# Editing a minibinder against fructose-6-phosphate aldolase

The surface this binder covers on fructose-6-phosphate aldolase from a Bacteroidota bacterium is a set of strands and their adjoining loops, where hydrophobic side chains lie among lysines and an arginine. The 94-residue minibinder meets it mainly with helices 3 and 4.

Target sequence: MYILKTKGTAKIPDYIQIRDDNFVLVNHFKANVSKQTLEKFNYIKNVNEFTEMMNNLEYGVLKKIE

Starting binder: QSIEEEILEALKISDDKAKIKKLKRIFKRIYRRLAREKGKEELIKEDEDDIEEYGEILAKVLVALARKNKNFKLLASQGIEMFEKVIEDFLDDN

A model of the two together, with the target as the first chain:
Amino acid sequence: MYILKTKGTAKIPDYIQIRDDNFVLVNHFKANVSKQTLEKFNYIKNVNEFTEMMNNLEYGVLKKIE
Amino acid sequence: QSIEEEILEALKISDDKAKIKKLKRIFKRIYRRLAREKGKEELIKEDEDDIEEYGEILAKVLVALARKNKNFKLLASQGIEMFEKVIEDFLDDN
Repeated sequence: MYILKTKGTAKIPDYIQIRDDNFVLVNHFKANVSKQTLEKFNYIKNVNEFTEMMNNLEYGVLKKIE
Repeated sequence: QSIEEEILEALKISDDKAKIKKLKRIFKRIYRRLAREKGKEELIKEDEDDIEEYGEILAKVLVALARKNKNFKLLASQGIEMFEKVIEDFLDDN
């Protein structure tokens, strides 16, 4: 699975994309998403660790996870 | 010609700068269409700089993906979904 953070503009927030191993878009959401929303995603085992990883992502770099 | 077919044709362009420019133009056209459908046409001029800037960001994502996966038909359909999500969120938030 892959994760990508895109840098926002003055009016558009940062976004997170989750893509499968073939780069098919699995999820696309604002990076300021709540922990409660993240808990609904079955591919996330630890929401606090995932949030920390999202905050530390380099913009524009497709990163393999798991 | 559908927007999906236009993205597919853009992904076939060999020059990355030309590819990004075409994809960005398609993104701006989707924005204008959705803004008009939602009755927010008066905001198009005000939002132009942010839409121009973000269209380039998402176009660069598609270009990078096209280097990794040559199924351009799949990437074009995914490109529309990616473009529309951001545009719809932006219009709903503003």

Binder helix 3 runs from the target's K7 to I12 loop toward target R19 and F23, while helix 4 crosses target V24, L25, H28, Y15 and K30. All structures and binding changes here are computed, and none has been checked by experiment. Each candidate makes one edit to the baseline, meaning the best binder so far.

## Candidate 1: I57R

Binder I57, in helix 3, rests against target T6. With arginine here, predicted affinity is about the same, and the baseline stays. R57 leaves T6 and hydrogen bonds to the backbone of target K7 and G8, but sits near the positive charge of K7. The gains and costs may cancel.

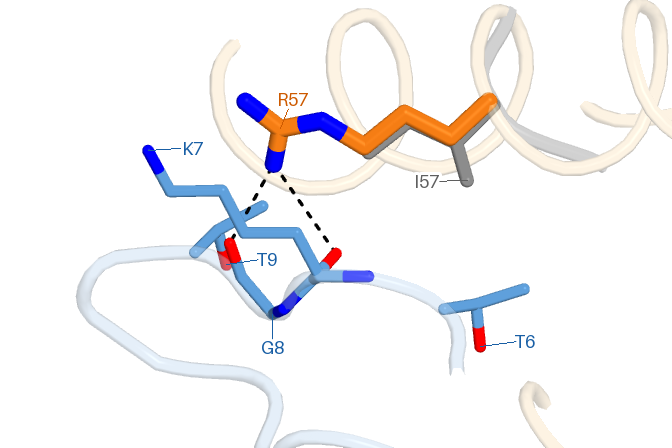
I57R beside target T6, K7, G8 and T9, with the old side chain in gray, the new one in orange and target residues in blue. Only one of the repeated predictions is pictured each time, with dashes for its possible hydrogen bonds; a bond that most other predictions lack is treated as absent in the text.

## Candidate 2: Q78H

In helix 4, Q78 touches target V24 and L25 and hydrogen bonds to the L25 backbone. Histidine is predicted to leave binding essentially unchanged and is not kept. H78 touches both residues without the hydrogen bond, which suggests that a polar replacement can do without it.

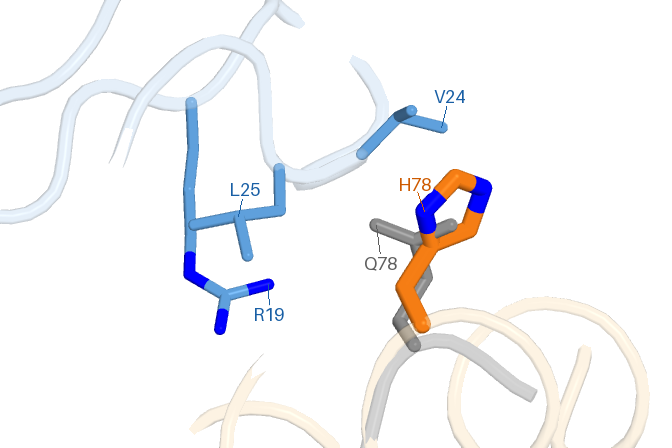
Q78H with target R19, V24 and L25.

## Candidate 3: D89H

D89, late in helix 4, hydrogen bonds to target Y15 and lies against both Y15 and K30. The histidine version is expected to be a weaker binder. H89 only grazes Y15, and other helix 4 contacts with target Q17, V24 and L25 drop out. A small acid probably suits the spot between a tyrosine hydroxyl and a lysine better than a ring does.

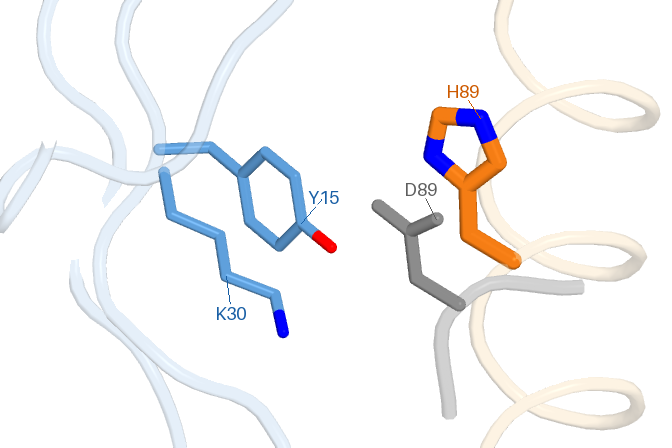
D89H with target Y15 and K30.

## Candidate 4: Q78L

Leucine replaces the glutamine that meets target V24 and bonds to the L25 backbone. By the model, this candidate is far less likely to bind. The complex cannot be placed reliably, so there are no new contacts to interpret. Since histidine is tolerated without the hydrogen bond, the trouble may be a wholly nonpolar group near the target backbone and R19.

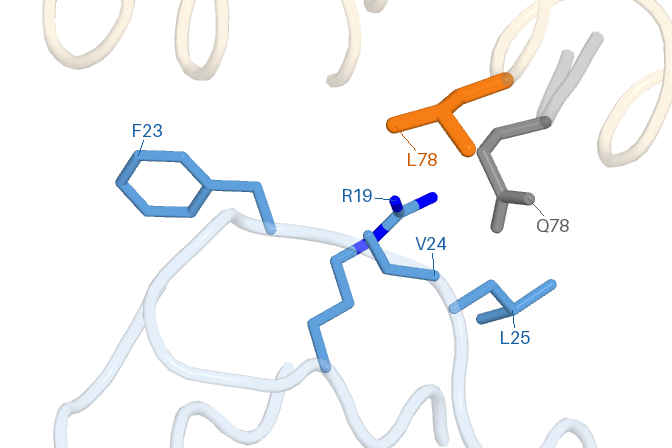
Q78L with target R19, F23, V24 and L25.

## Candidate 5: E53Y

E53 in helix 3 leans on target T9. Tyrosine is predicted to impair binding. Y53 keeps that contact and bonds to the target K7 backbone, but binder E46 and D50 lose backbone hydrogen bonds in the target's A10 and K11 stretch. The ring may shift the loop, costing more than the new bond returns.

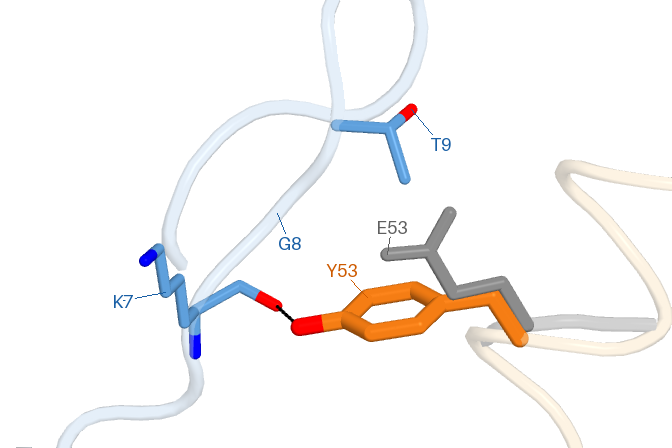
E53Y with target K7, G8 and T9.

## Candidate 6: Q78E

Binder Q78, next to target V24 and L25, trades its amide for a carboxylate of similar shape. Predicted affinity increases, and this becomes the baseline. E78 retains the L25 backbone hydrogen bond and adds a salt bridge to target R19, the likely source of the gain. Binder M82 also reaches target L25 and binder V86 reaches target I12, while helix 3 gives up some contact with target T6, T9 and F23.

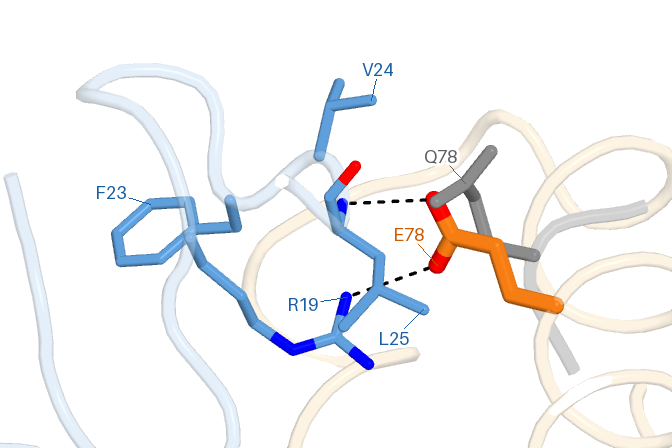
Q78E with target R19, F23, V24 and L25.

## Candidate 7: E53D

This edit shortens the helix 3 glutamate that touches target T9, keeping its charge. Predicted affinity decreases relative to the Q78E baseline. D53 hardly reaches T9, and the distant bridge from binder E78 to target R19 disappears. Taken with E53Y, this suggests the position needs reach without bulk.

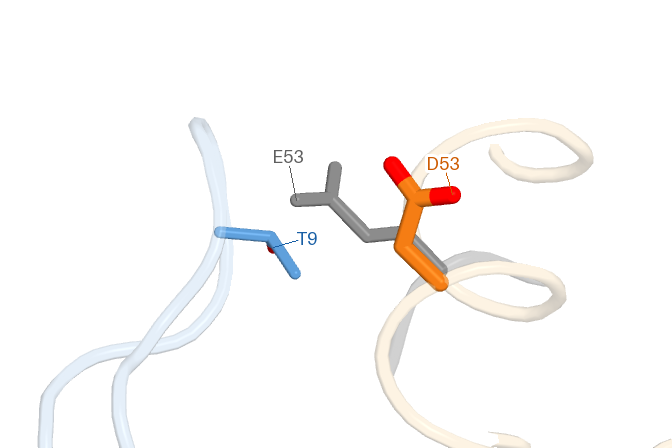
E53D with target T9.

## Candidate 8: D89Y

In the baseline, D89 bonds to target Y15 and touches K30. Tyrosine is expected to make a much weaker binder. Y89 lies against Y15, but the hydrogen bond and K30 contact are gone, and binder M82 loses target L25 and H28. As with histidine, a ring seems a poor substitute for the compact carboxylate.

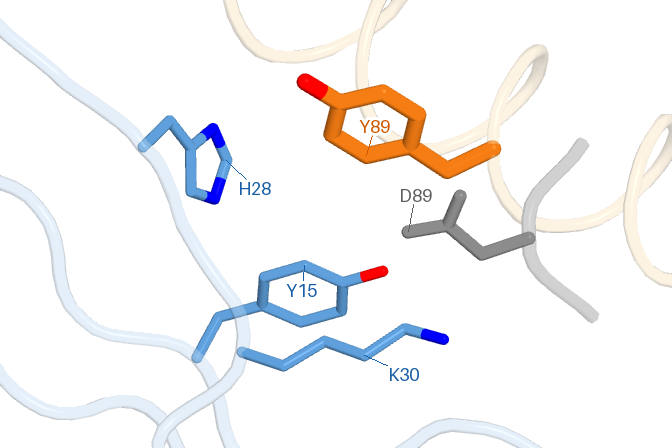
D89Y with target Y15, H28 and K30.

## Candidate 9: D50E

D50 in helix 3 hydrogen bonds to target T9 and the backbone of A10 and K11. The model finds the glutamate version about as likely to bind, so D50 stays. E50 preserves those bonds, though binder E46 loses its backbone bond to target K11. Either acid can apparently serve this loop.

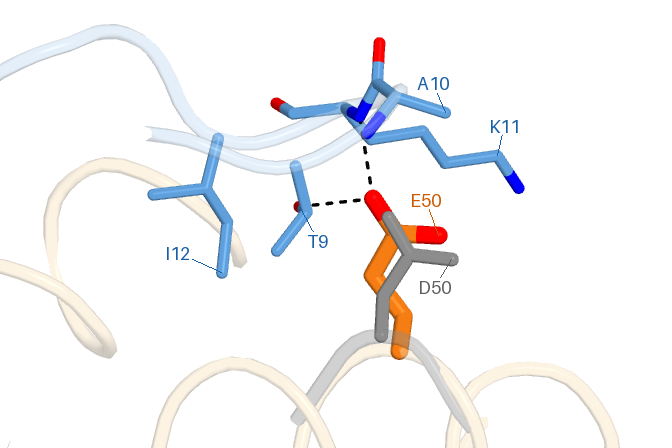
D50E with target T9, A10, K11 and I12.

## Candidate 10: L74F

L74, early in helix 4, sits against target V24. Phenylalanine is predicted to impair binding. F74 touches target F23 as well as V24, but farther along the helix, E78 and M82 lose side-chain contact with target L25, and V86 loses target I12. The larger group may nudge the helix out of its fit.

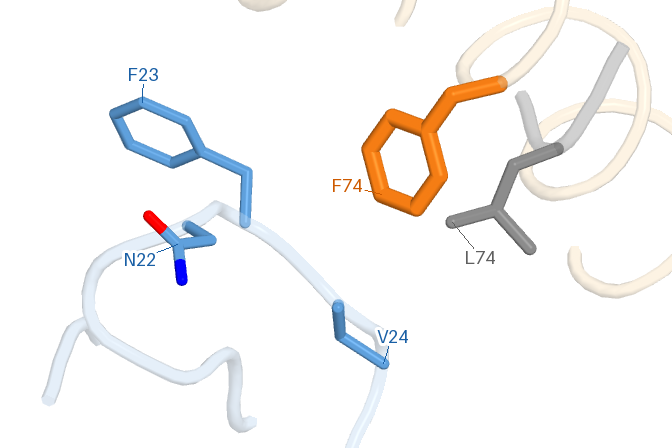
L74F with target N22, F23 and V24.

## Candidate 11: L74E

Here the leucine against target V24 becomes glutamate. The result is less likely to bind, by the model. E74 scarcely meets V24, and the same helix 4 contacts with target L25 and I12 are lost. A charged group is probably a poor partner for valine, so both size and hydrophobicity seem to matter.

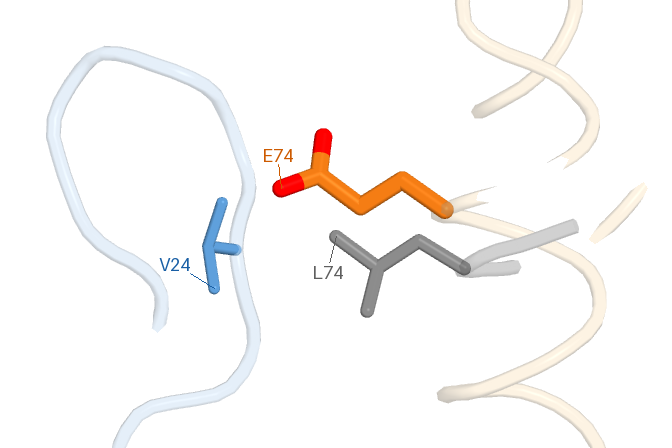
L74E with target V24.

## Candidate 12: Y54D

Y54 in helix 3 contacts target I12 in this baseline. With aspartate, predicted affinity falls. D54 still touches I12 and adds a hydrogen bond to target T9, while binder E46 loses its bond to target K11. The small acid likely cannot replace the broad surface of the ring.

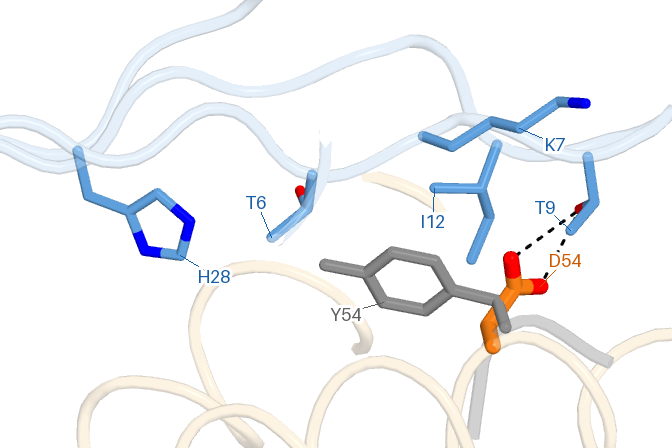
Y54D with target T6, K7, T9, I12 and H28.

## Candidate 13: I57R

Arginine again replaces I57, which touches target T6 and K7 in the Q78E baseline. The edit is predicted to improve binding and is carried forward. R57 lies along K7 despite their like charges and bonds to the target G8 backbone, while binder Y54 picks up T6.

Y54 may be covering the surface that isoleucine vacates, although the contacts do not clearly explain the difference from candidate 1. An edit that is neutral in one background can be worth retesting in another.

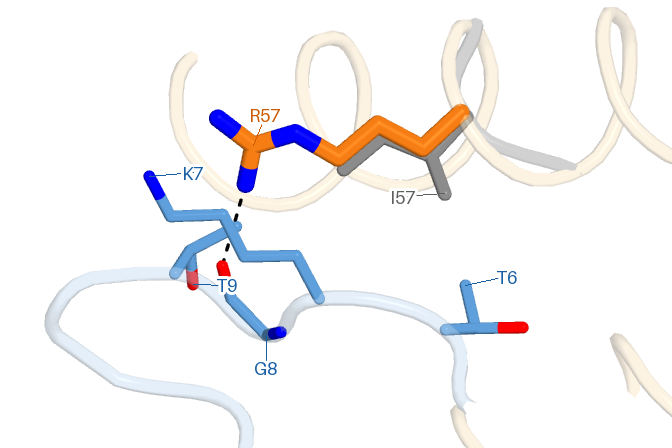
I57R with target T6, K7, G8 and T9.

## Candidate 14: L75M

L75 in helix 4 only brushes target R19. Methionine leaves predicted affinity about level with the baseline, which now holds Q78E and I57R, and is not adopted. M75 makes only glancing contact with target N22 and F23. Other contacts shuffle, but this position seems too peripheral for the swap to matter.

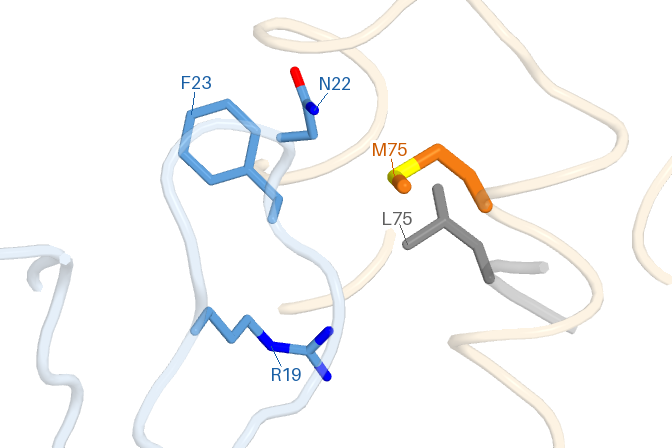
L75M with target R19, N22 and F23.

## Candidate 15: D47E

D47 in helix 3 forms a salt bridge with target K11. Lengthening it gives what is expected to be a weaker binder. E47 keeps the bridge and also lies against K11, and binder K85 gains target H28, so the contacts do not explain the decline. One possibility is the cost of ordering a more flexible side chain.

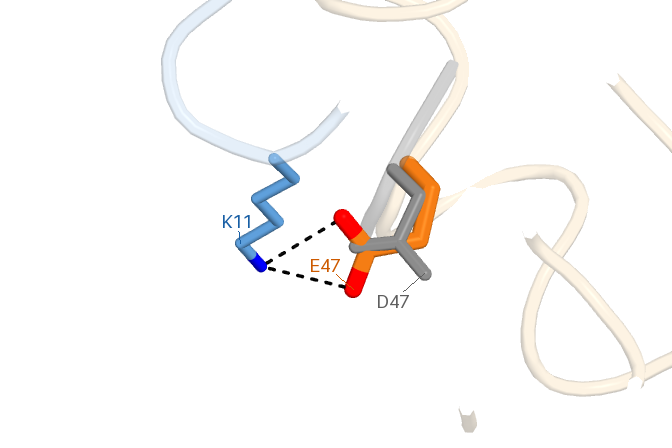
D47E with target K11.

## Candidate 16: Y54L

Binder Y54 now touches both target T6 and I12. Predicted affinity drops sharply with leucine. L54 holds only I12, and binder M82 and V86 lose target L25 and I12, respectively. Alongside Y54D, this suggests that neither polarity nor hydrophobicity alone replaces tyrosine's long, flat side chain.

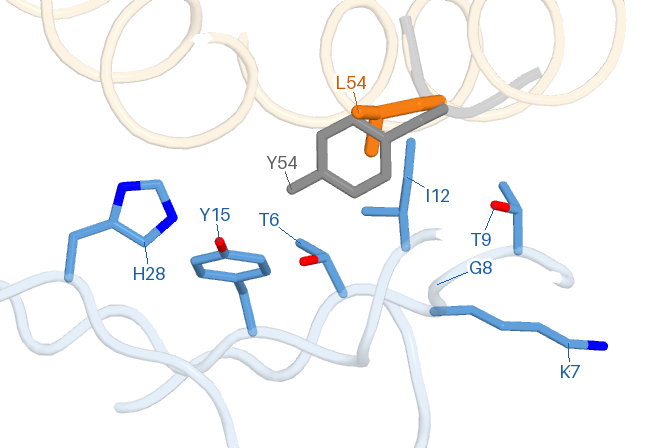
Y54L with target residues including T6, T9, I12 and Y15.

## Candidate 17: M82Y

M82, midway along helix 4, nestles among target Q17, L25 and H28. Tyrosine is predicted to impair binding severely. Y82 keeps Q17 and H28 but exchanges L25 for target Y15, and binder V86 loses target I12. Flexible methionine probably follows this surface in a way the rigid ring cannot.

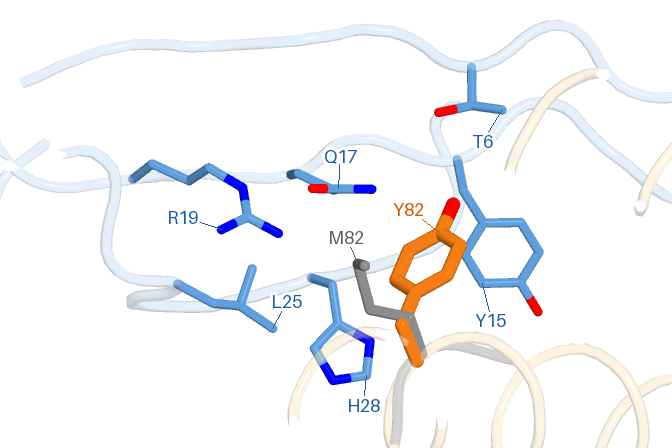
M82Y with target residues including Y15, Q17, L25 and H28.

## The final design: Q78E and I57R

The best design is candidate 13, carrying Q78E and I57R. It is expected to be a stronger binder than the starting design, and its interface is modelled with confidence.

Final binder: QSIEEEILEALKISDDKAKIKKLKRIFKRIYRRLAREKGKEELIKEDEDDIEEYGERLAKVLVALARKNKNFKLLASEGIEMFEKVIEDFLDDN

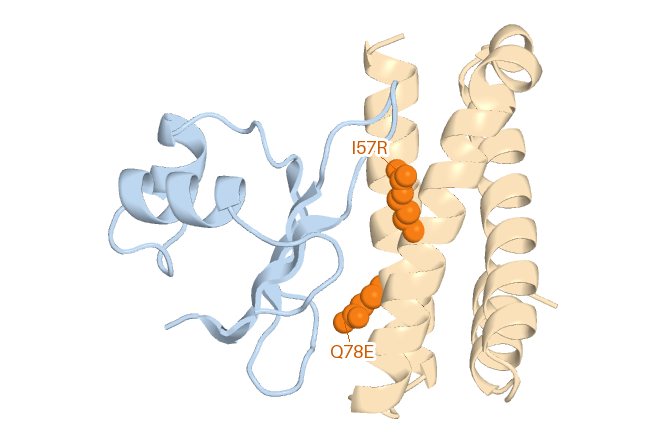
The final complex, with the target in pale blue, the binder in pale orange and the I57R and Q78E side chains as orange spheres.

## What this target wants from a binder

The predictions favor acids facing the target's positive charges: binder D47 at K11, E78 at R19, and D89 and D93 at K30, with D89 also bonding to target Y15. Along the target's K7 to I12 loop, they favor hydrogen bonds to the backbone, from either acid at binder position 50 and, with E78 present, from arginine at 57. Glutamate at 53 supplies the reach to target T9.

For the less polar contacts, the model prefers binder Y54 across target T6 and I12, L74 against target V24, and flexible M82 among target Q17, L25 and H28. Binder V61 and V86 add hydrophobic contacts but are not varied here.

The predictions disfavor the rings tried at binder positions 53, 74, 82 and 89, smaller side chains at 54, leucine at 78 and an acid at 74. Even changing an acid's length at 47 or 53 lowers predicted affinity. A new local contact often comes with losses elsewhere, so judge each edit across the whole interface.